Student: The target is a Tol-pal system-associated acyl-CoA thioesterase from Oceanospirillaceae. Its site combines an exposed strand with neighboring helices and loops, and the design is an 83-residue minibinder.

Target: MRNNMAFTWPLRVYIEDTDAGGIVYYANYFRFLERARSEWLRALGYGQEQLRHQNVLFVVREVQAKYLSPARLDDELLVSVAVEHSRKASLVLSQKVWRKPAAESAEAVDPHEYLVEAQITIACISDTGRPQAVPADILKRMTAGAAYPSEHNDECQETL

Starting binder: GRTFEVLAFPPKADENDDDDAQPVIKIVTVPFDDATGRGHIDVLVPVEQPSGRTTYYRVEVDITQDPETGVLDVNMRIEKVPQ

The predicted pose of the binder on its target:
């Protein structure tokens, strides 16, 4: 079993996210997914305004989402972002939504606890709207995973 | 039938794209047939740009619901229409 190195972002369901019965509108899950992607890029060092000034835009081209079980008002949720695979000008991301466990960190997420499973294809486009390659430094960070930085394999670390 | 609202995030048409390069939020309603457990649309969504031009995005959505589990499977594709 591989340890889950996926980025996660916490959020709470507010009344504005829900219908009269306290259930999250299906459309608002896309907002939750997008927030997680924005915070994922920020954690990699790339704020949205910074990317815009660099003429790097990521846009959604495809979404496949399964709504397995509803989220409700006042739920605390976790939203993940993981890269499934990448291409020159696009990435396919896996994103999942689940309720924050009462016992933090100690337990792996049981797949039966997911509320939403999604696969999102994002494309990198230029300020002229054309497809463009994801800048190499950004792509490297998106796909590197924090578990194996290069210096772990280099001399300073090899004295261990 | 029931209706689903799906959030679309088309890219901004640019040119002298002036600033608020934010996702454009549009809601498309997908008619849903409870008897078949399916919903589908294929529509053009107009997005007015700051310049006064209108850019069109083709939004295609397919929804199916598993009759045993109630799980919804939503597939959405968004393309800018060449002008």
């Amino acid at each position: 079993m591989r340890n889950n190195m996926a980025f996660t972002w916490p959020l709470r369901v507010y009344i504005e996210d829900t219908d009269a019965g306290g259930i999250v509108y299906y459309a608002n899950y896309f907002r939750f997914l997008e927030r997680a992607r924005s915070e994922w890029l920020r954690a990699l060092g790339y704020g949205q305004e910074q990317l815009r000034h660099q003429n790097v835009l990521f846009v959604v081209r495809e979404v496949q989402a399964k709504y397995l079980s509803p989220a409700r008002l006042d739920d605390e949720l976790l939203v993940s972002v993981a890269v499934e695979h990448s291409r020159k000008a696009s990435l396919v991301l896996s994103q999942k939504v689940w309720r924050k466990p009462a016992a933090e960190s100690a337990e792996a997420v049981d797949p039966h606890e997911y509320l939403v499973e999604a696969q999102i294809t994002i494309a990198c486009i230029s300020d002229t709207g054309r497809p463009q390659a994801v800048p190499a430094d950004i792509l490297k960070r998106m796909t590197a995973g924090a578990a194996y930085p290069s210096e772990h394999n280099d001399e300073c670390q090899e004295t261990l | 039938g029931r209706t689903f609202e799906v959030l679309a995030f088309p890219p901004k048409a640019d040119e002298n794209d002036d600033d608020d390069a934010q996702p454009v939020i549009k809601i498309v309603t997908v008619p849903f047939d409870d008897a078949t457990g399916r919903g589908h649309i294929d529509v053009l969504v107009p997005v007015e740009q700051p310049s006064g031009r209108t850019t069109y995005y083709r939004v295609e959505v397919d929804i199916t619901q598993d009759p045993e589990t109630g799980v919804l499977d939503v597939n959405m594709r968004i393309e800018k229409v060449p002008q």

Tutor: All structures and outcomes here are computed, and none is confirmed by experiment. Each variant carries substitutions in the binder and is compared with the template, meaning the best design so far.

Student: What does Ala21Glu/Arg77Asn do to the starting design?

Tutor: Predicted binding is weaker, so the start remains the template. There, loop residue Ala21 rests against the target's Arg52, and Arg77, in the binder's fifth strand, lies against the target's Glu62. Removing a positive charge beside that glutamate may be unfavorable, but the variant cannot be placed reliably, and neither substitution can be singled out.

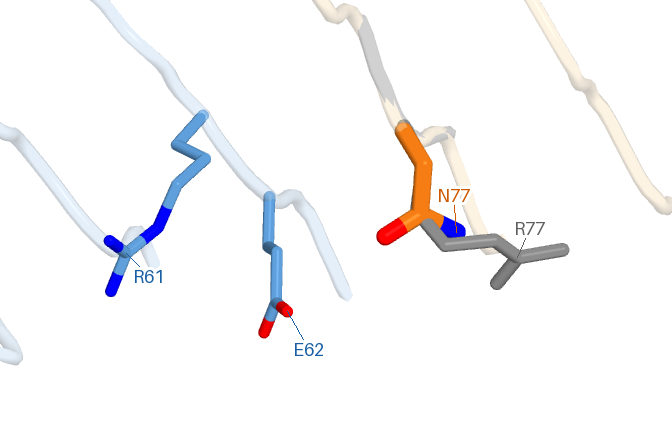
Arg77Asn near the target's Arg61 and Glu62, with the old side chain gray, the new one orange and target residues blue. Each close-up shows one of several predicted models, with close polar atoms joined by dashes; some don't hold up in repeat predictions, and the text doesn't count them.

Student: What about Asn75His?

Tutor: It outperforms the start in silico and becomes the template. On the fifth strand, Asn75 touches the target's Gln64. Histidine keeps that contact and also reaches the target's Glu62, lying against it and forming a hydrogen bond, while the binder's Asp73 gains a hydrogen bond to Gln64. The larger polar ring plausibly spans these neighboring side chains better.

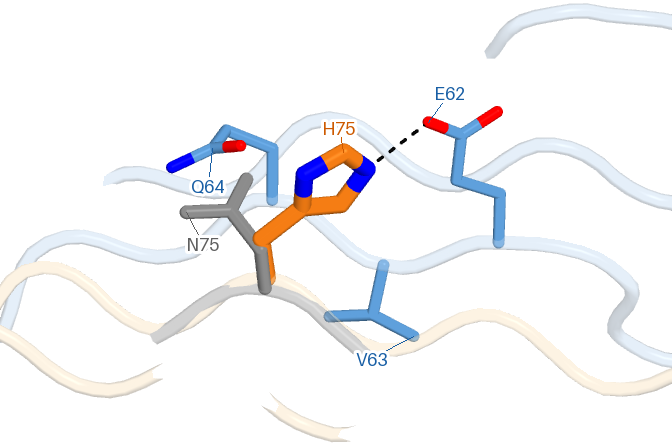
Asn75His beside the target's Glu62, Val63 and Gln64.

Student: How does Phe4Tyr/Leu72His fare?

Tutor: Predicted binding is far weaker, and the pair is dropped. In the template, Phe4 on the first strand and Leu72 on the fifth both meet the target's Tyr26. Leu72 also contacts the target's Tyr67 and pairs with its backbone. The variant has no dependable placement, but both substitutions add polarity, which may suit this aromatic patch poorly.

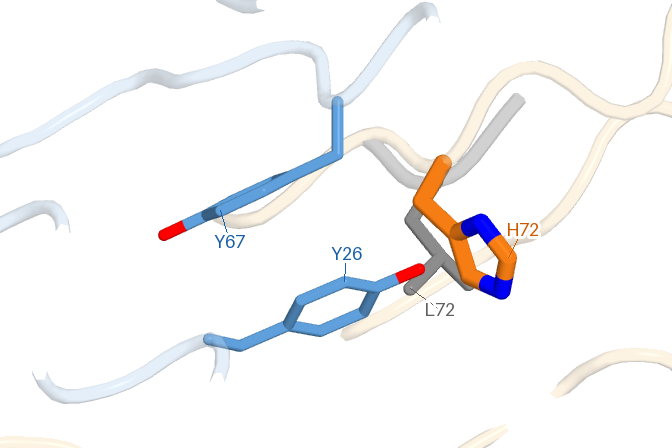
Leu72His with the target's Tyr26 and Tyr67.

Student: And Val71Phe?

Tutor: That alone is expected to reduce affinity sharply, so valine stays. Val71 sits on the fifth strand against the target's Leu68, whereas phenylalanine leaves the binder's position uncertain. Since both are hydrophobic, the likely problem is shape: a bulky ring replaces a compact, branched side chain well suited to strands.

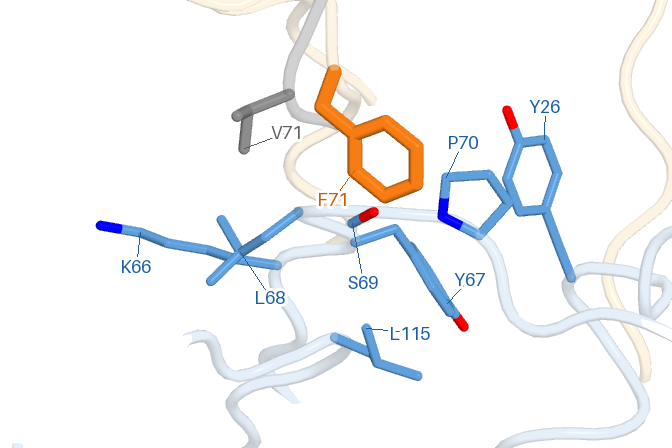
Val71Phe among target residues including Tyr67, Leu68 and Pro70.

Student: What happens with Met76Arg/Ile78Glu?

Tutor: It underperforms by a wide margin in silico and is set aside. The template's Met76 nestles against the target's Phe30 and Val63, and Ile78 against its Val60 and Arg61. Both also form backbone hydrogen bonds with the target strand. No convincing complex emerges for the variant, perhaps because burying charges here is costly and disturbs that strand pairing.

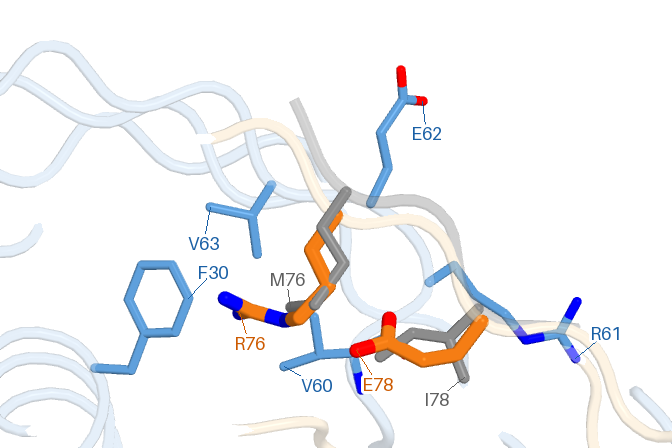
Met76Arg/Ile78Glu laid onto the template's pose, with the target's Phe30 and Val60 through Val63.

Student: What is the effect of Asp18Arg/Ile25Glu?

Tutor: Predicted binding is much stronger, making this the template. Loop residue Asp18 only grazes the target's Arg52, while Arg18 forms a salt bridge with the target's Asp127 and a hydrogen bond to its Asn55. On the second strand, Ile25 hardly reaches the target's Arg31, but Glu25 lies against it in a salt bridge. Complementary charges probably help, though the binder also shifts position and the credit cannot be divided.

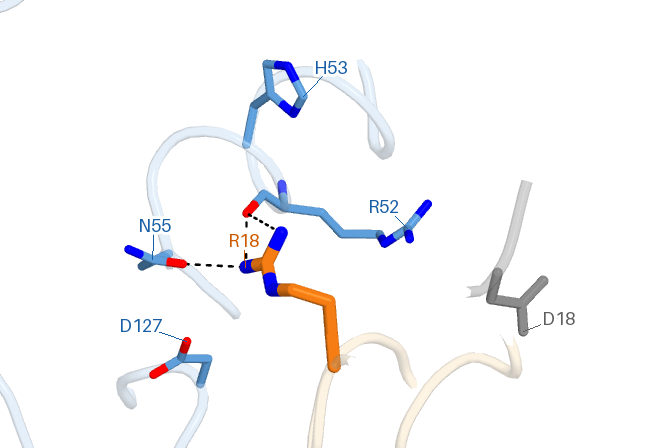
Asp18Arg near the target's Arg52, Asn55 and Asp127, with the old binder laid onto the new pose.

Student: How about Asp20Ile/Leu72Val?

Tutor: This pair is expected to enhance affinity and is carried forward. Asp20, in the binder's loop, just brushes the target's Asp127, whereas isoleucine settles against its Arg52, Leu57 and Asp127. Val72 preserves leucine's contacts with the target's Tyr26 and Tyr67, including the backbone bond. Trading an acid near Asp127 for a nonpolar group may help, as may valine's preference for strands.

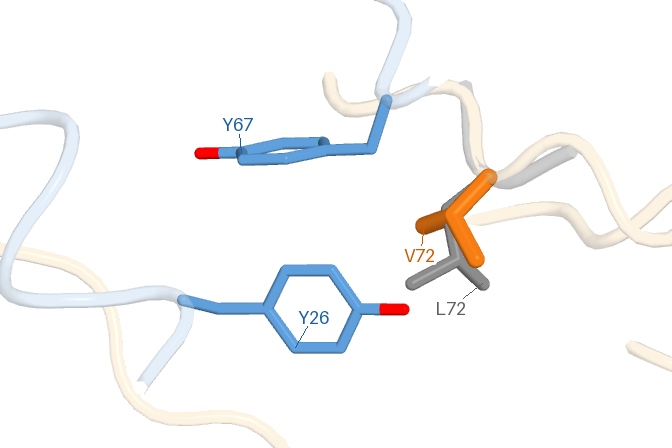
Leu72Val beside the target's Tyr26 and Tyr67.

Student: What comes of Leu7Tyr/Asp73Leu?

Tutor: It underperforms in silico, and the template stands. On the first strand, Tyr7 retains leucine's contacts with the target's helical Ala27, Phe30 and Arg31, adding a hydrogen bond to Arg31. Leu73 still touches the target's Lys66 but loses aspartate's salt bridge. Either the larger ring or the lost charge could be responsible; an added hydrogen bond does not guarantee a gain.

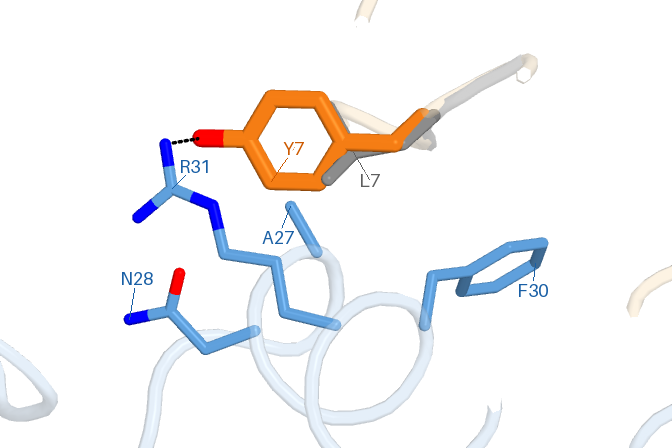
Leu7Tyr with the target's Ala27, Phe30 and Arg31.

Student: And Ile20Arg/Asp73Ser?

Tutor: Predicted binding is about the same, so neither is adopted. Arg20 gives up isoleucine's contacts and finds no stable partner, while Ser73 merely skims the target's Ala65 and Lys66. These losses do not explain the even result. They do suggest that the Lys66 salt bridge is dispensable, which casts some suspicion on Tyr7 in the previous variant.

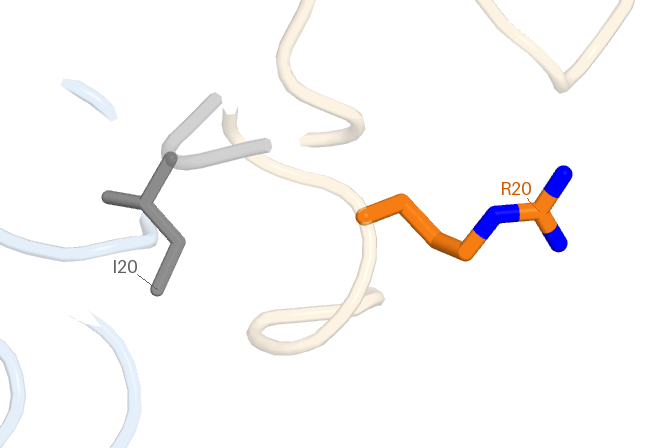
Ile20Arg, with the old binder laid onto the new pose and no target residue close enough to draw.

Student: What does Arg18Asn/His75Ser do?

Tutor: It performs comparably in silico, leaving the template in place. Asn18 still touches the target's Asp127, losing the hydrogen bond to its Asn55 but also removing a positive charge near its Arg52. Ser75 keeps a hydrogen bond to the target's Gln64 and lets go of Glu62. Reduced repulsion might offset the lost contacts.

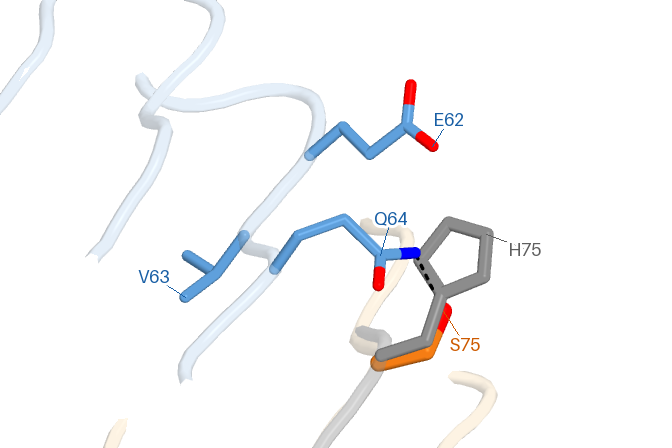
His75Ser beside the target's Glu62, Val63 and Gln64.

Student: How does Pro10Leu/Asp19Ile compare?

Tutor: It outperforms the template in silico and replaces it. Binder position 10 has no lasting target contact with either side chain. Ile19 keeps aspartate's backbone hydrogen bond to the target's Asp127 and adds packing against that residue and Leu57. The binder's Arg18 also regains its salt bridge to Asp127. A nonpolar residue seems to suit this spot better than an acid, though Leu10 could contribute through the binder's fold.

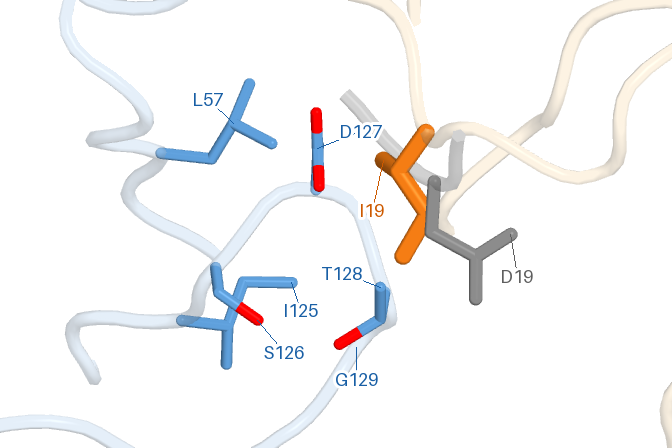
Asp19Ile with the target's Leu57 and Ile125 through Gly129.

Student: What about Leu7Asn/Ile19His?

Tutor: Together they are expected to reduce affinity and are not kept. Asn7 forms a hydrogen bond to the backbone of the target's Ala27 but loses leucine's contact with Arg31. His19 only brushes the target's Arg52 and Asp127, without isoleucine's backbone bond or Leu57 contact, and the binder's Arg18 loses its salt bridge. Poorer nonpolar packing at either position could account for this.

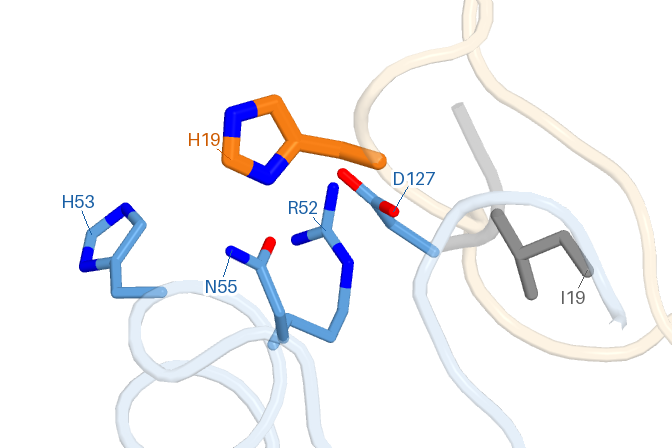
Ile19His near the target's Arg52 and Asp127, with the old binder laid onto the new pose.

Student: And Phe4Lys/Glu5Leu?

Tutor: Predicted binding is weaker, so the template holds. Lys4 still meets the target's Tyr26, and Leu5 keeps the backbone hydrogen bond to its Ala27. The unchanged partners offer no explanation, although a flexible, charged lysine may be a poorer match for tyrosine than an aromatic ring is.

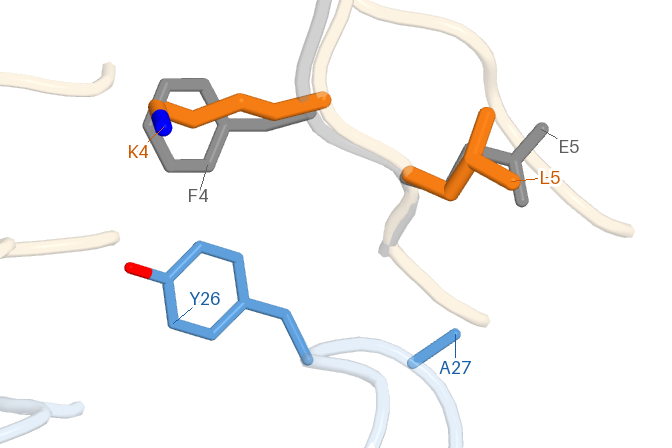
Phe4Lys/Glu5Leu beside the target's Tyr26 and Ala27.

Student: What happens with Phe4Trp/Leu7Phe?

Tutor: This variant underperforms in silico and is discarded. Trp4 stays against the target's Tyr26, but Phe7 exchanges contact with the target's Phe30 for Asn28. Elsewhere in the binder, Glu5 loses its backbone bond, Val72 its contact with the target's Tyr26, and Asp73 its salt bridge. The added bulk may unsettle the surrounding fit.

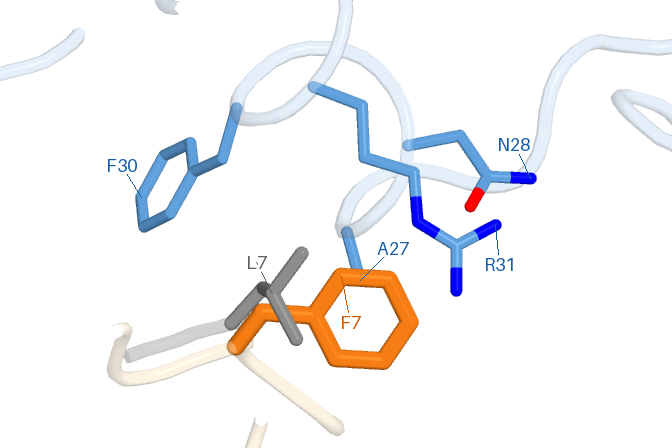
Leu7Phe with the target's Ala27, Asn28, Phe30 and Arg31.

Student: How does Phe9Trp fare?

Tutor: Expected affinity is essentially unchanged, and phenylalanine stays. Either ring at this first-strand position lies against the target's Phe30, Arg31 and Glu34. There appears to be room for a larger aromatic group, with no evident reward.

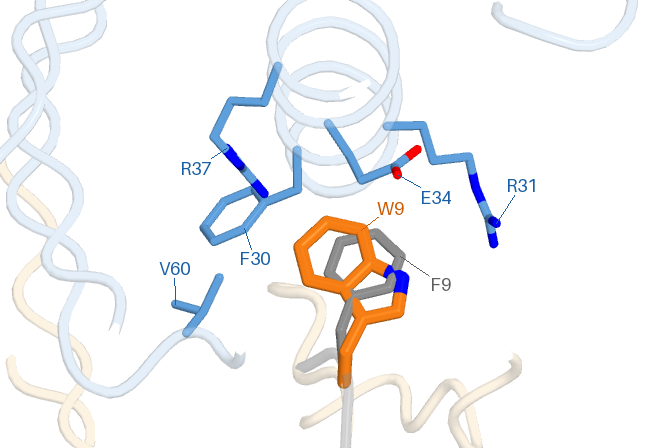
Phe9Trp among target residues including Phe30, Arg31 and Glu34.

Student: What is the effect of Leu7His/Glu25Gln?

Tutor: The pair weakens predicted binding, so the template is retained. His7 touches the same target residues as leucine, while neutral Gln25 loses the salt bridge to the target's Arg31 and scarcely reaches it. That loss could matter, as could placing a polar ring against the target's Phe30.

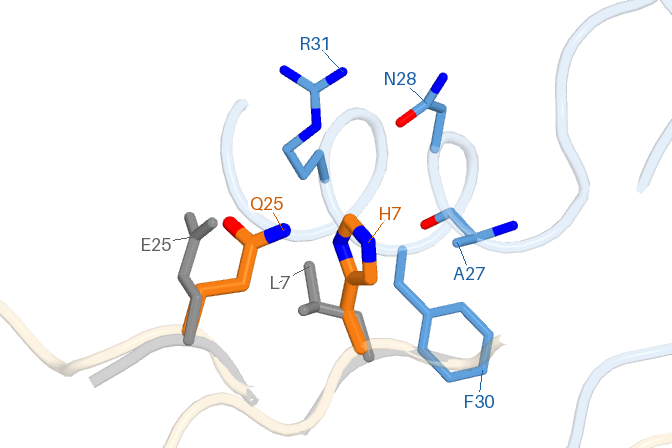
Leu7His/Glu25Gln near the target's Ala27, Phe30 and Arg31.

Student: How about Ile19Val/Ala21Pro?

Tutor: It roughly matches the template in silico and is not carried forward. Val19 preserves isoleucine's contacts with the target's Leu57 and Asp127, backbone bond included, so a smaller branched residue seems adequate. Pro21 extends alanine's contact with the target's Gln48 to Arg52 and Leu57, without a net benefit for the pair.

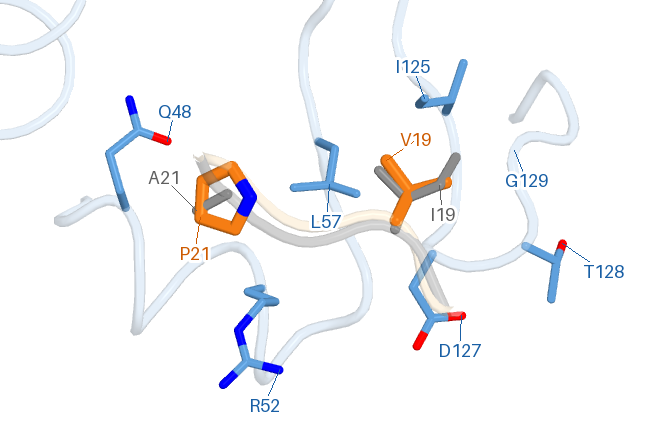
Ile19Val/Ala21Pro with target residues including Gln48, Arg52, Leu57 and Asp127.

Student: And Phe9Tyr?

Tutor: Predicted binding hardly changes, and Phe9 remains. Tyrosine keeps the contacts with the target's Phe30 and Glu34 but loses Arg31. Alongside the tryptophan result, this suggests that the position tolerates different aromatic rings.

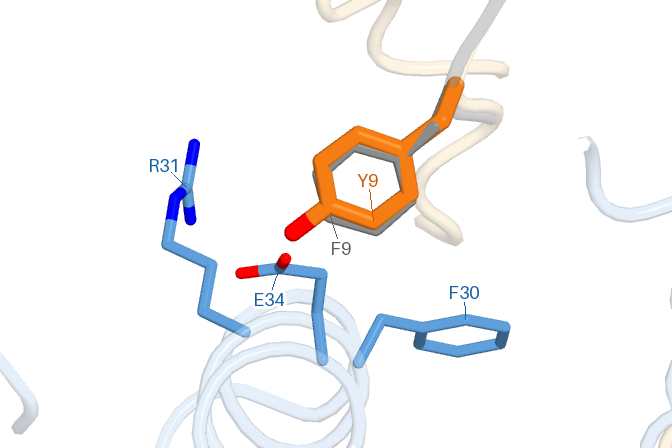
Phe9Tyr beside the target's Phe30, Arg31 and Glu34.

Student: Which design is best overall?

Tutor: The template carrying Pro10Leu/Asp18Arg/Asp19Ile/Asp20Ile/Ile25Glu/Leu72Val/Asn75His. It far outperforms the start in silico, and its interface is predicted with confidence.

Final binder: GRTFEVLAFLPKADENDRIIAQPVEKIVTVPFDDATGRGHIDVLVPVEQPSGRTTYYRVEVDITQDPETGVVDVHMRIEKVPQ

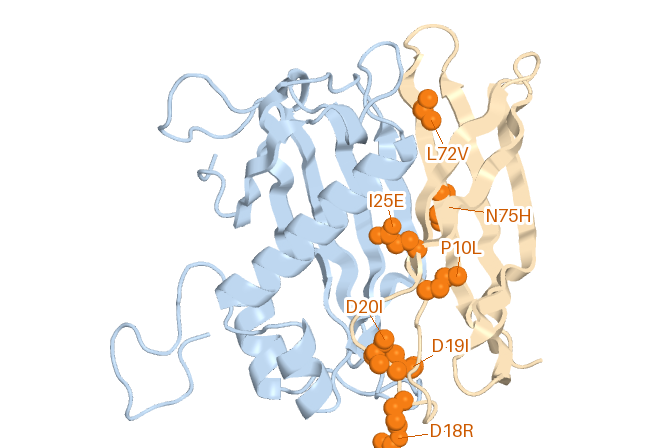
The whole final complex, with the target pale blue, the binder pale orange and side chains that differ from the start as orange spheres.

Student: So what does this target want from a binder?

Tutor: The predictions favor a binder strand paired with the target's strand through the backbones of Val72, Val74, Met76 and Ile78, with nonpolar side chains there and a compact Val71. Binder position 75 suits a polar residue facing the target's Glu62 and Gln64, with histidine preferred to asparagine.

Against the target helix bearing Tyr26 and Phe30, they favor the binder's Phe4 and Leu7 and accept any of Phe, Tyr or Trp at position 9. Every variant replacing Leu7 underperforms in silico, though each has a second substitution.

Around this core, they favor the binder's Glu25 opposite the target's Arg31, and a loop with fewer acids near the target's Asp127, including a branched nonpolar residue at binder position 19. Binder positions 18, 20, 21 and 73 appear more forgiving. The predictions argue against a large ring at 71 and, from paired substitutions only, against charges at 76 and 78, a polar residue at 72, and extra bulk or polarity at 4 and 7.